A tryptophan lies at the heart of the helical surface targeted here on Stage 0 sporulation protein B, a sporulation initiation phosphotransferase from Marinococcus. The binder is a 64-residue minibinder with two helices joined by a loop.

Target sequence: MKAEEKLDVLKHSRHDWMNVLQLLKTHAALGKVEELQKVIEKTTFKASHEAKLSNVQAPAFALELITFHWQEHWFSIDFEVEDSFSAELDDQKWTDFFQGLAARIDEQAERTRNNHLEISINQNDGGLPCLELDFEGELKSPGRLEQWIQKESVMIDMIEYIEVSTEHLYCVIVDQTGGQ

Starting binder: SDPKRRAILQSIADIKDAYLAADQRLENAVIEEGLSIQETLNGRAPIKELMVPLLKRLLALVNS

In silico complex, binder last:
């Protein structure tokens, strides 16, 4: 990993915090109380889940999620980590899957629409690590995205549930090799 | 001017000052200690541990 990339992490992180602080100042000065509350709540939520993700011991995967919005994409993400999450993740596999998924969503997302992916990192009833994906937006070819997930991705044998339509994707992946 | 709004703006200014001090310490550590990318990412955790309680107190002030 190159020195420029670690300095880029600092630069982007600083930019994010300075943007938040400027938004807080602007909303407060204009008396926009509801918007001020929303920025505080969203910022606090994101910070707490980044901390939880850092503790999952999946450094490449964590880097991909945390730095996602510093790169250009046709969709946004939010993620959350279950409070009791304790399973180990296959870092390279989850990283490879997310990179491929993000590329496919960027290809398929209708660029004039608000496209958003919610990512939940949790454990199923058996204690195995799970990835829940909930996309909302507009997909040009939802069948191609579904086929990639089920037939071409590194997670093809681990899909517990998938439902894809033009405006929605919901997918549950259970990593049968995790936790070991 | 509204005393509550002034208190909120002062709290935001204080939070900014706390952030800038913590950010400078992280940057110095990255440069002087030669932190890896993972160590740099993890070094952001103390900043978040500082900022989250400050933001929660600001929210309480806004809601009061």
């Amino acid at each position: 990993m190159k020195a420029e990339e670690k300095l880029d992490v600092l630069k982007h992180s600083r930019h994010d915090w300075m943007n938040v602080l400027q938004l807080l100042k602007t909303h407060a000065a204009l008396g926009k109380v509801e918007e001020l509350q929303k920025v505080i709540e969203k910022t606090t939520f994101k910070a707490s889940h980044e901390a939880k993700l850092s503790n999952v011991q999946a450094p490449a995967f964590a880097l991909e999620l945390i730095t996602f919005h510093w790169q250009e994409h046709w969709f946004s993400i939010d993620f959350e980590v279950e409070d009791s999450f304790s399973a180990e993740l296959d870092d390279q596999k989850w990283t490879d899957f997310f990179q491929g998924l993000a590329a496919r969503i960027d290809e398929q997302a209708e660029r004039t629409r608000n496209n958003h992916l919610e990512i939940s990192i949790n454990q199923n009833d058996g204690g195995l690590p799970c990835l829940e994906l909930d996309f909302e937006g507009e997909l040009k070819s939802p069948g191609r995205l579904e086929q990639w997930i089920q037939k071409e991705s590194v997670m093809i044998d681990m899909i517990e549930y998938i439902e894809v339509s033009t405006e929605h994707l919901y997918c549950v992946i259970v990593d049968q090799t995790g936790g070991q | 001017s509204d005393p509550k709004r002034r208190a909120i703006l002062q709290s935001i200014a204080d939070i900014k000052d706390a952030y800038l001090a913590a950010d400078q310490r992280l940057e110095n550590a990255v440069i002087e200690e030669g932190l890896s990318i993972q160590e740099t990412l993890n070094g952001r955790a103390p900043i978040k541990e500082l900022m989250v309680p400050l933001l929660k107190r600001l929210l309480a002030l806004v809601n009061s």

All structures and effects come from computational prediction, and none has been confirmed by experiment. Each candidate carries mutations in the binder and is compared with the baseline, the best design up to that point.

Problem. Glu27 in helix 1 touches target Leu10 and forms a salt bridge with Arg14. In helix 2, Met51 rests on target Trp17 and Leu58 on Ile40. Should Glu27Tyr/Met51Asn/Leu58Met be considered a gain-of-binding variant?

Solution. No, it is predicted to lose binding heavily. The model cannot place it reliably, so its contacts are unknown. Putting a short polar side chain against the tryptophan may be costly, but no mutation is tested alone.

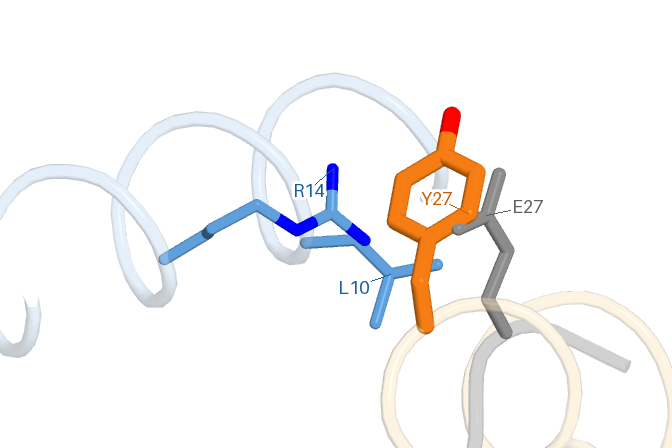
Glu27Tyr is overlaid on the baseline pose near target Leu10 and Arg14, with the old side chain gray, the new one orange and target residues blue. These views use one predicted model apiece and draw its polar contacts as dashes; a bond that most other predictions lack is treated as absent in the text.

Problem. The backbone of loop residue Leu35 hydrogen-bonds to target Lys6, Ile47 has no lasting target contact, and Leu58 meets target Ile40. Does Leu35Trp/Ile47Leu/Leu58Gly help or hurt?

Solution. It hurts predicted binding badly. Trp35 keeps the hydrogen bond and Leu47 stays off the target, but Gly58 loses Ile40. Glycine probably both leaves a gap and loosens the helix.

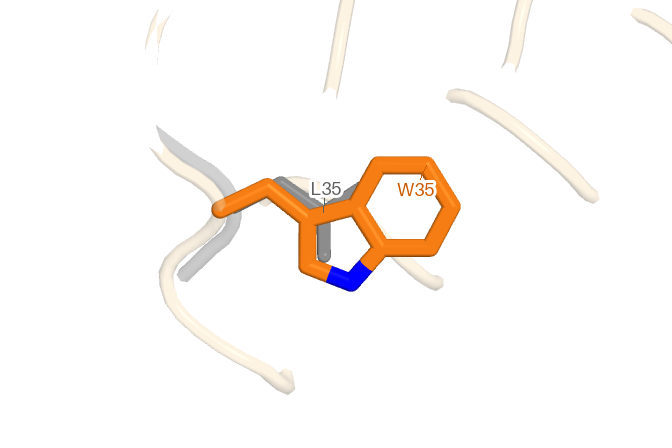
Leu35Trp is shown, with no target residue near enough to draw.

Problem. In the loop, Gly34 grazes target Lys6 and Leu35 bonds to it, while Leu59 in helix 2 lies against target Gln37, Ile40 and Glu41. Determine whether Gly34Asp/Leu35Ile/Leu59Glu retains, exceeds, or falls short of the baseline's binding.

Solution. It retains it in the model, and the baseline stands. Asp34 makes a salt bridge with Lys6, Ile35 keeps the backbone bond, and Glu59 touches only Ile40. The new charge pair may offset the lost packing.

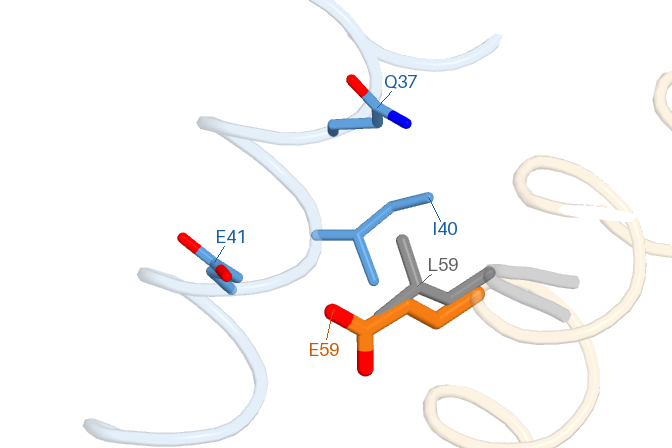
Leu59Glu is shown with target Gln37, Ile40 and Glu41.

Problem. Asp23 forms a salt bridge with target Arg14, and Gln38 rests on target Pro59. Should Asp23Phe/Gln38Asn count as a gain-of-binding variant?

Solution. No, predicted binding is neutral, and neither mutation is kept. Phe23 lies against target Leu10 and Arg14, Asn38 only brushes Pro59 and Leu63, and the binder's Glu27 also loses its bridge to Arg14. Aromatic packing may substitute for charge pairing here.

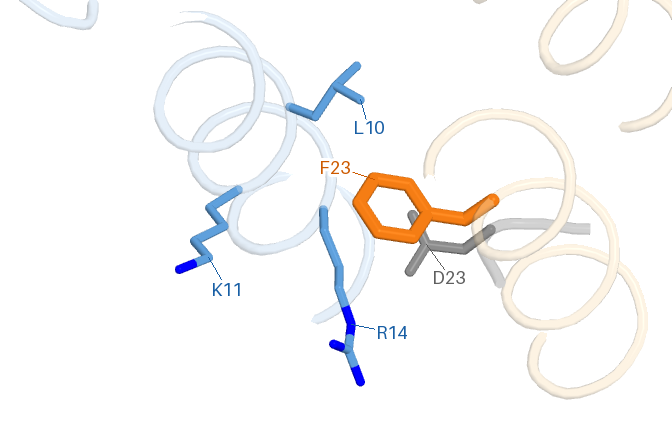
Asp23Phe is shown with target Leu10, Lys11 and Arg14.

Problem. In helix 2, Ile37 touches target Lys6 and Val9, Arg44 hydrogen-bonds to target Ser13 and pairs with Glu50, and Leu58 meets target Ile40. Does Ile37Val/Arg44Ala/Leu58Met help or hurt?

Solution. It helps predicted binding and becomes the baseline. Val37 touches target Met1, Lys6 and Leu63, Ala44 makes no lasting contact, and Met58 keeps Ile40. The binder's Glu49 gains a hydrogen bond to target Asn55. Removing the long arginine may let the helix settle differently, though the credit cannot be divided.

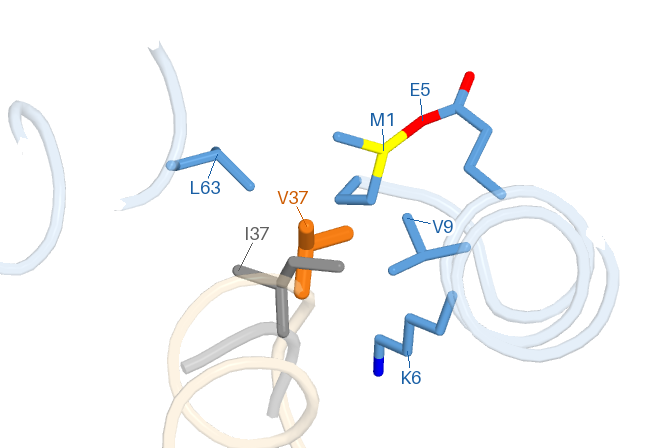
Ile37Val is shown with target Met1, Glu5, Lys6, Val9 and Leu63.

Problem. Val37 touches target Met1, Lys6 and Leu63, Lys48 lies on target Ala47 and pairs with Glu50, and Ala60 is off the interface. Determine whether Val37Ile/Lys48Asn/Ala60Arg retains, exceeds, or falls short of the baseline's binding.

Solution. It is expected to retain it, so the baseline stays. Ile37 touches only Met1, and Arg60 remains off the target. Asn48 keeps Ala47 and hydrogen-bonds to Glu50, suggesting that the salt bridge is dispensable.

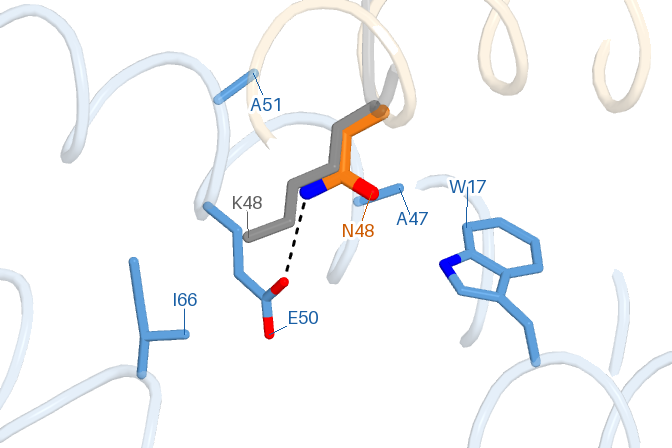
Lys48Asn is shown with target Trp17, Ala47, Glu50, Ala51 and Ile66.

Problem. Arg5 in helix 1 rests on target Ala28 and Ala29, Ala44 has no steady partner, and Lys48 meets target Ala47 and Glu50. Should Arg5Lys/Ala44Met/Lys48Asn be considered a gain-of-binding variant?

Solution. Yes, it gains predicted binding, and all three mutations carry forward. Lys5 hydrogen-bonds to the backbone of Ala29, Met44 reaches target Leu10 and Ser13, and Asn48 keeps Ala47. Methionine plausibly fills space left by alanine without restoring a charge, although its effect is not isolated.

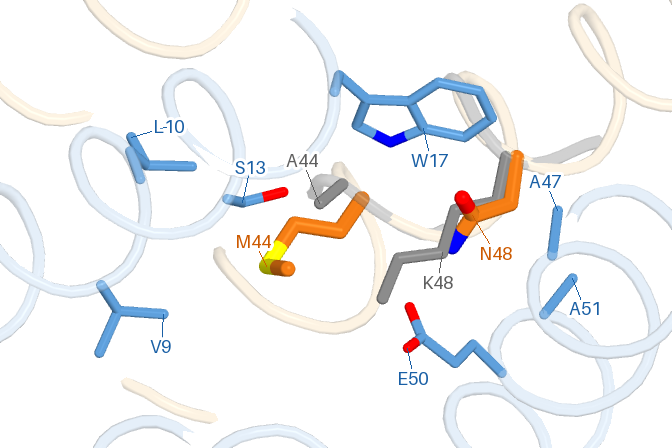
Lys48Asn and Ala44Met are shown with target Val9, Leu10, Ser13, Trp17, Ala47, Glu50 and Ala51.

Problem. In helix 2, Asn42 grazes target Ser54, and Ala45 lightly touches target Ala51, Ser54 and Asn55. Does Asn42Glu/Ala45Gly help or hurt?

Solution. Neither, by prediction, and the baseline is unchanged. Glu42 has no steady contact, while Gly45 still skims Ala51 and Ser54. Such marginal contacts probably contribute little.

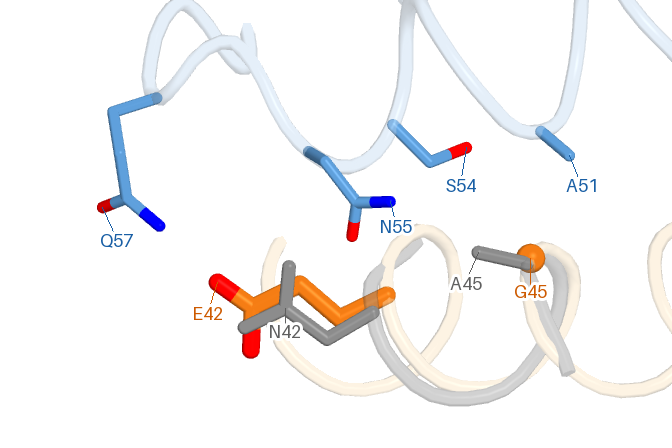
Ala45Gly and Asn42Glu are shown with target Ala51, Ser54, Asn55 and Gln57.

Problem. Neither Leu50 nor Ala60 in helix 2 holds a target contact. Determine whether Leu50Glu/Ala60Arg retains, exceeds, or falls short of the baseline's binding.

Solution. Modelled binding is retained, and the mutations are set aside. Both new side chains stay clear of the target, which likely explains why their charges are tolerated.

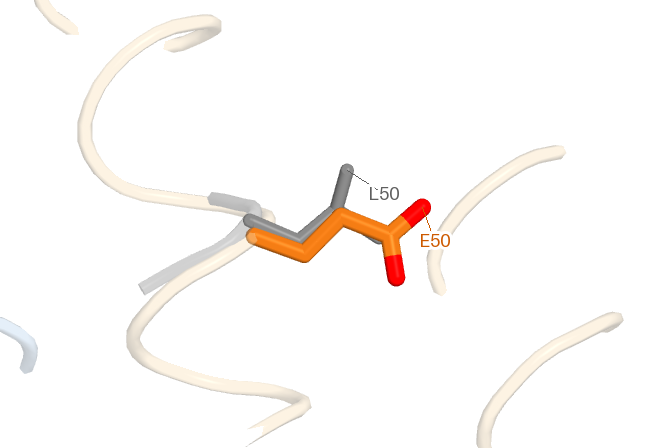
Leu50Glu is shown, with no target residue within drawing range.

Problem. Val37 now touches target Lys6, and Pro46 sits within helix 2 without a steady target contact. Should Val37Ile/Pro46Ser count as a gain-of-binding variant?

Solution. Yes, it gains computed binding and becomes the baseline. Ile37 meets target Met1, Pro59 and Leu63, while Ser46 stays off the target. The binder's Gln38 trades Pro59 for Gln57 and a hydrogen bond to the Ser54 backbone. Since Val37Ile appeared earlier in a neutral candidate, removing the helix-distorting proline may be what improves the fit, but the two backgrounds differ.

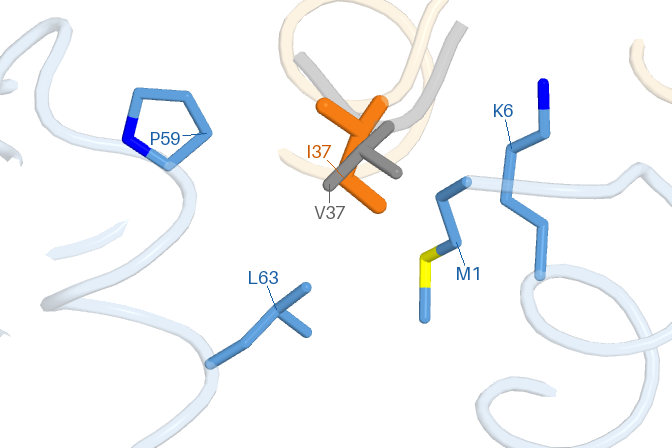
Val37Ile is shown with target Met1, Lys6, Pro59 and Leu63.

Problem. In helix 1, Leu9 lies on target Lys25 and Ala28, and Glu27 pairs with target Arg14. Does Leu9Asp/Glu27Arg help or hurt?

Solution. Neither, in the model, so the baseline holds. Asp9 loses its contacts, and Arg27 lies along target Leu7, Leu10 and Arg14. The arginine's hydrocarbon stem may provide enough packing to offset having two positive charges close together.

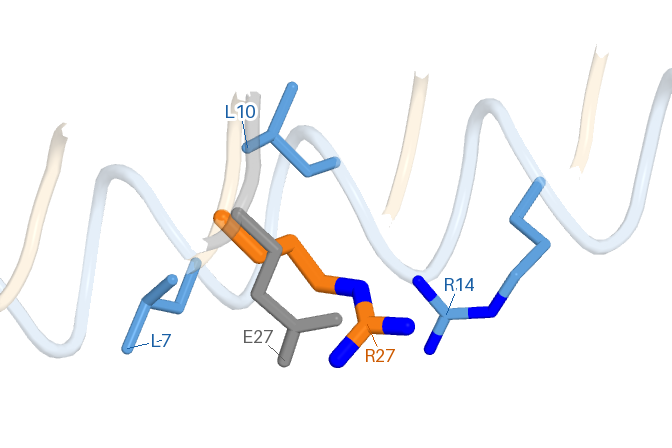
Glu27Arg is shown with target Leu7, Leu10 and Arg14.

Problem. Leu9 touches target Lys25 and Ala28, Ile31 touches target Leu7, and Met51 rests on target Trp17. Determine whether Leu9Trp/Ile31Lys/Met51Trp retains, exceeds, or falls short of the baseline's binding.

Solution. It is predicted to fall short. Trp9 keeps only Lys25, while Lys31 and Trp51 keep their partners. The binder's Leu55 loses Trp17, and its Lys5 and Asn48 lose hydrogen bonds to the target backbone. The bulky rings may push neighbors out of place.

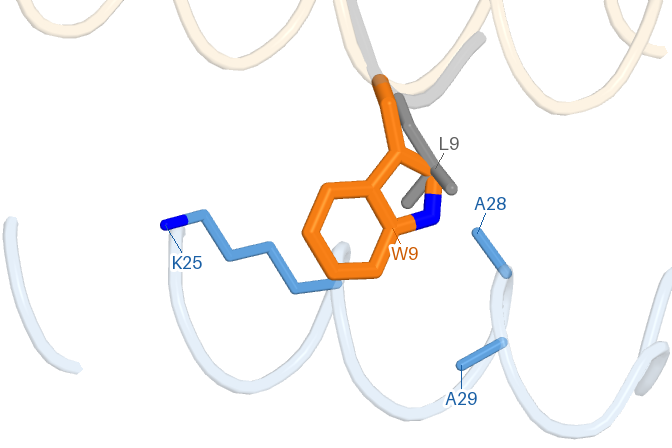
Leu9Trp is shown with target Lys25, Ala28 and Ala29.

Problem. Leu9 meets target Lys25 and Ala28, Asp23 pairs with target Arg14, and Leu55 lies against target Trp17, Thr43 and Thr44. Should Leu9Phe/Asp23Gly/Leu55Tyr be considered a gain-of-binding variant?

Solution. No, it loses predicted binding. Phe9 adds target Ala29, but Gly23 contacts nothing steadily and Tyr55 keeps only Thr43. Losing the packing on Trp17 and leaving nothing at position 23 to meet Arg14 could both contribute.

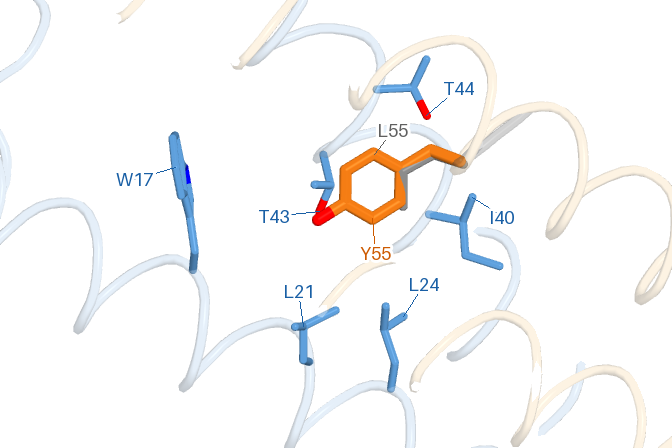
Leu55Tyr is shown with target Trp17, Leu21, Leu24, Ile40, Thr43 and Thr44.

Problem. Along helix 2, Leu41 touches target Ser54, Pro59 and Leu63; Leu55 touches target Trp17, Thr43 and Thr44; and Leu59 touches target Gln37, Ile40 and Glu41. Does Leu41Arg/Leu55Val/Leu59Val help or hurt?

Solution. It hurts modelled binding severely. Arg41 shifts to target Ile66, Val55 meets Ile40 and Thr44 but loses Trp17, and Val59 keeps only Ile40. The charge probably suits this largely nonpolar patch poorly, and valines are both shorter and less helix-friendly than leucines.

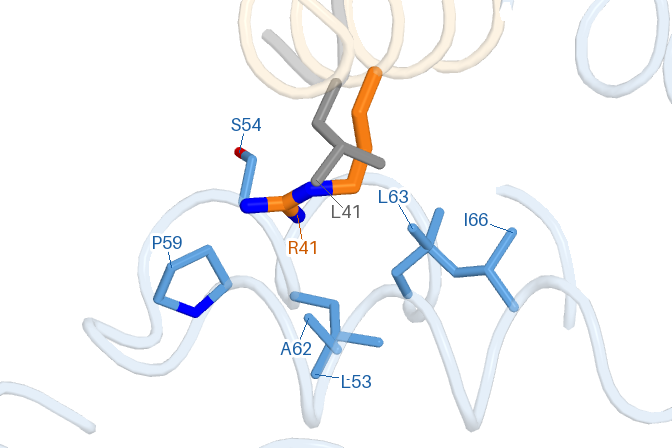
Leu41Arg is shown with target Leu53, Ser54, Pro59, Ala62, Leu63 and Ile66.

Problem. Lys16 in helix 1 lies across target Met18 and Leu21, Glu27 pairs with target Arg14, and Ala45 touches target Ala51. Determine whether Lys16Asp/Glu27Asp/Ala45Ser retains, exceeds, or falls short of the baseline's binding.

Solution. Its computed binding falls short. Asp16 gains a salt bridge with target Lys25, Asp27 keeps its own, and Ser45 hydrogen-bonds to the Ala51 backbone. However, both position 16 and the binder's Leu20 lose Met18, and that packing may be worth more than the new polar bonds.

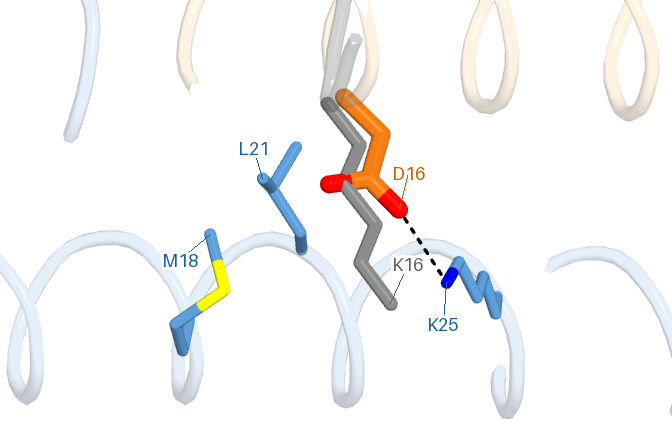
Lys16Asp is shown with target Met18, Leu21 and Lys25.

Problem. Val30 touches target Leu7, Val52 sits on target Ala47 and Ser48, and Met58 meets target Ile40. Should Val30Ile/Val52Tyr/Met58Trp count as a gain-of-binding variant?

Solution. No, the predicted loss is large. Ile30 keeps Leu7, Tyr52 adds target Thr44 and hydrogen bonds to the backbone, and Trp58 spreads onto target Leu24, Ala28 and Leu36. Meanwhile, helix 1 loses contacts with target Leu21, Ala28 and Ala29, so the rings may be wedging it away.

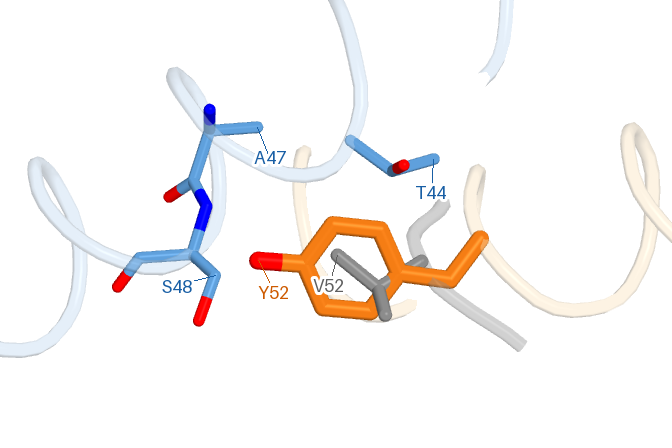
Val52Tyr is shown with target Thr44, Ala47 and Ser48.

The best design is the baseline set by Val37Ile/Pro46Ser. It has a confidently modelled interface and is predicted to bind far better than the start. Its net mutations are Arg5Lys, Arg44Met, Pro46Ser, Lys48Asn and Leu58Met.

Final binder: SDPKKRAILQSIADIKDAYLAADQRLENAVIEEGLSIQETLNGMASINELMVPLLKRMLALVNS

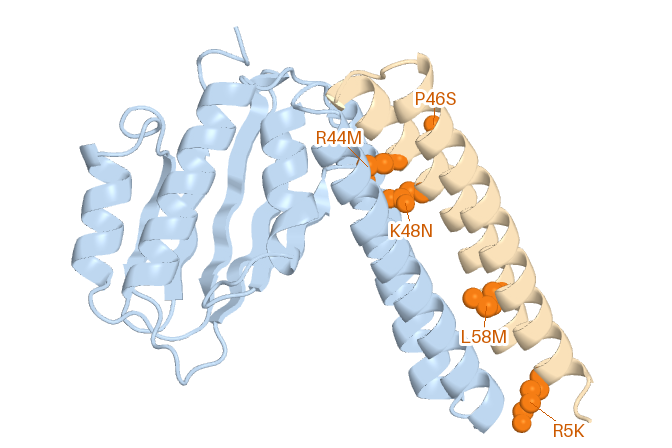
The final complex is shown with the target pale blue, the binder pale orange and side chains that differ from the start as orange spheres.

The predictions favor medium-sized nonpolar side chains along helix 2, though every mutation was judged in combination. Binder Met51 and Leu55 cover target Trp17, Met58 and Leu59 meet target Ile40, and Met44 reaches target Val9 and Leu10. Ile37 and Leu41 cover target Pro59 and Leu63, supported by hydrogen bonds from Gln38 and Glu49. On helix 1, Tyr19 spans target Arg14, Trp17 and Met18, and position 16 appears to need a long stem like lysine's for target Met18 and Leu21. Binder positions 23 and 27 can meet target Arg14 through either charge or packing, while 50 and 60 tolerate charged residues.

The predictions argue against proline at binder position 46, glycine at 23 or 58, arginine at 41, replacing the methionine at 51 or the leucine at 55, and large rings at 9, 52 or 58. Overall, they favor a close nonpolar fit over added bulk or extra salt bridges.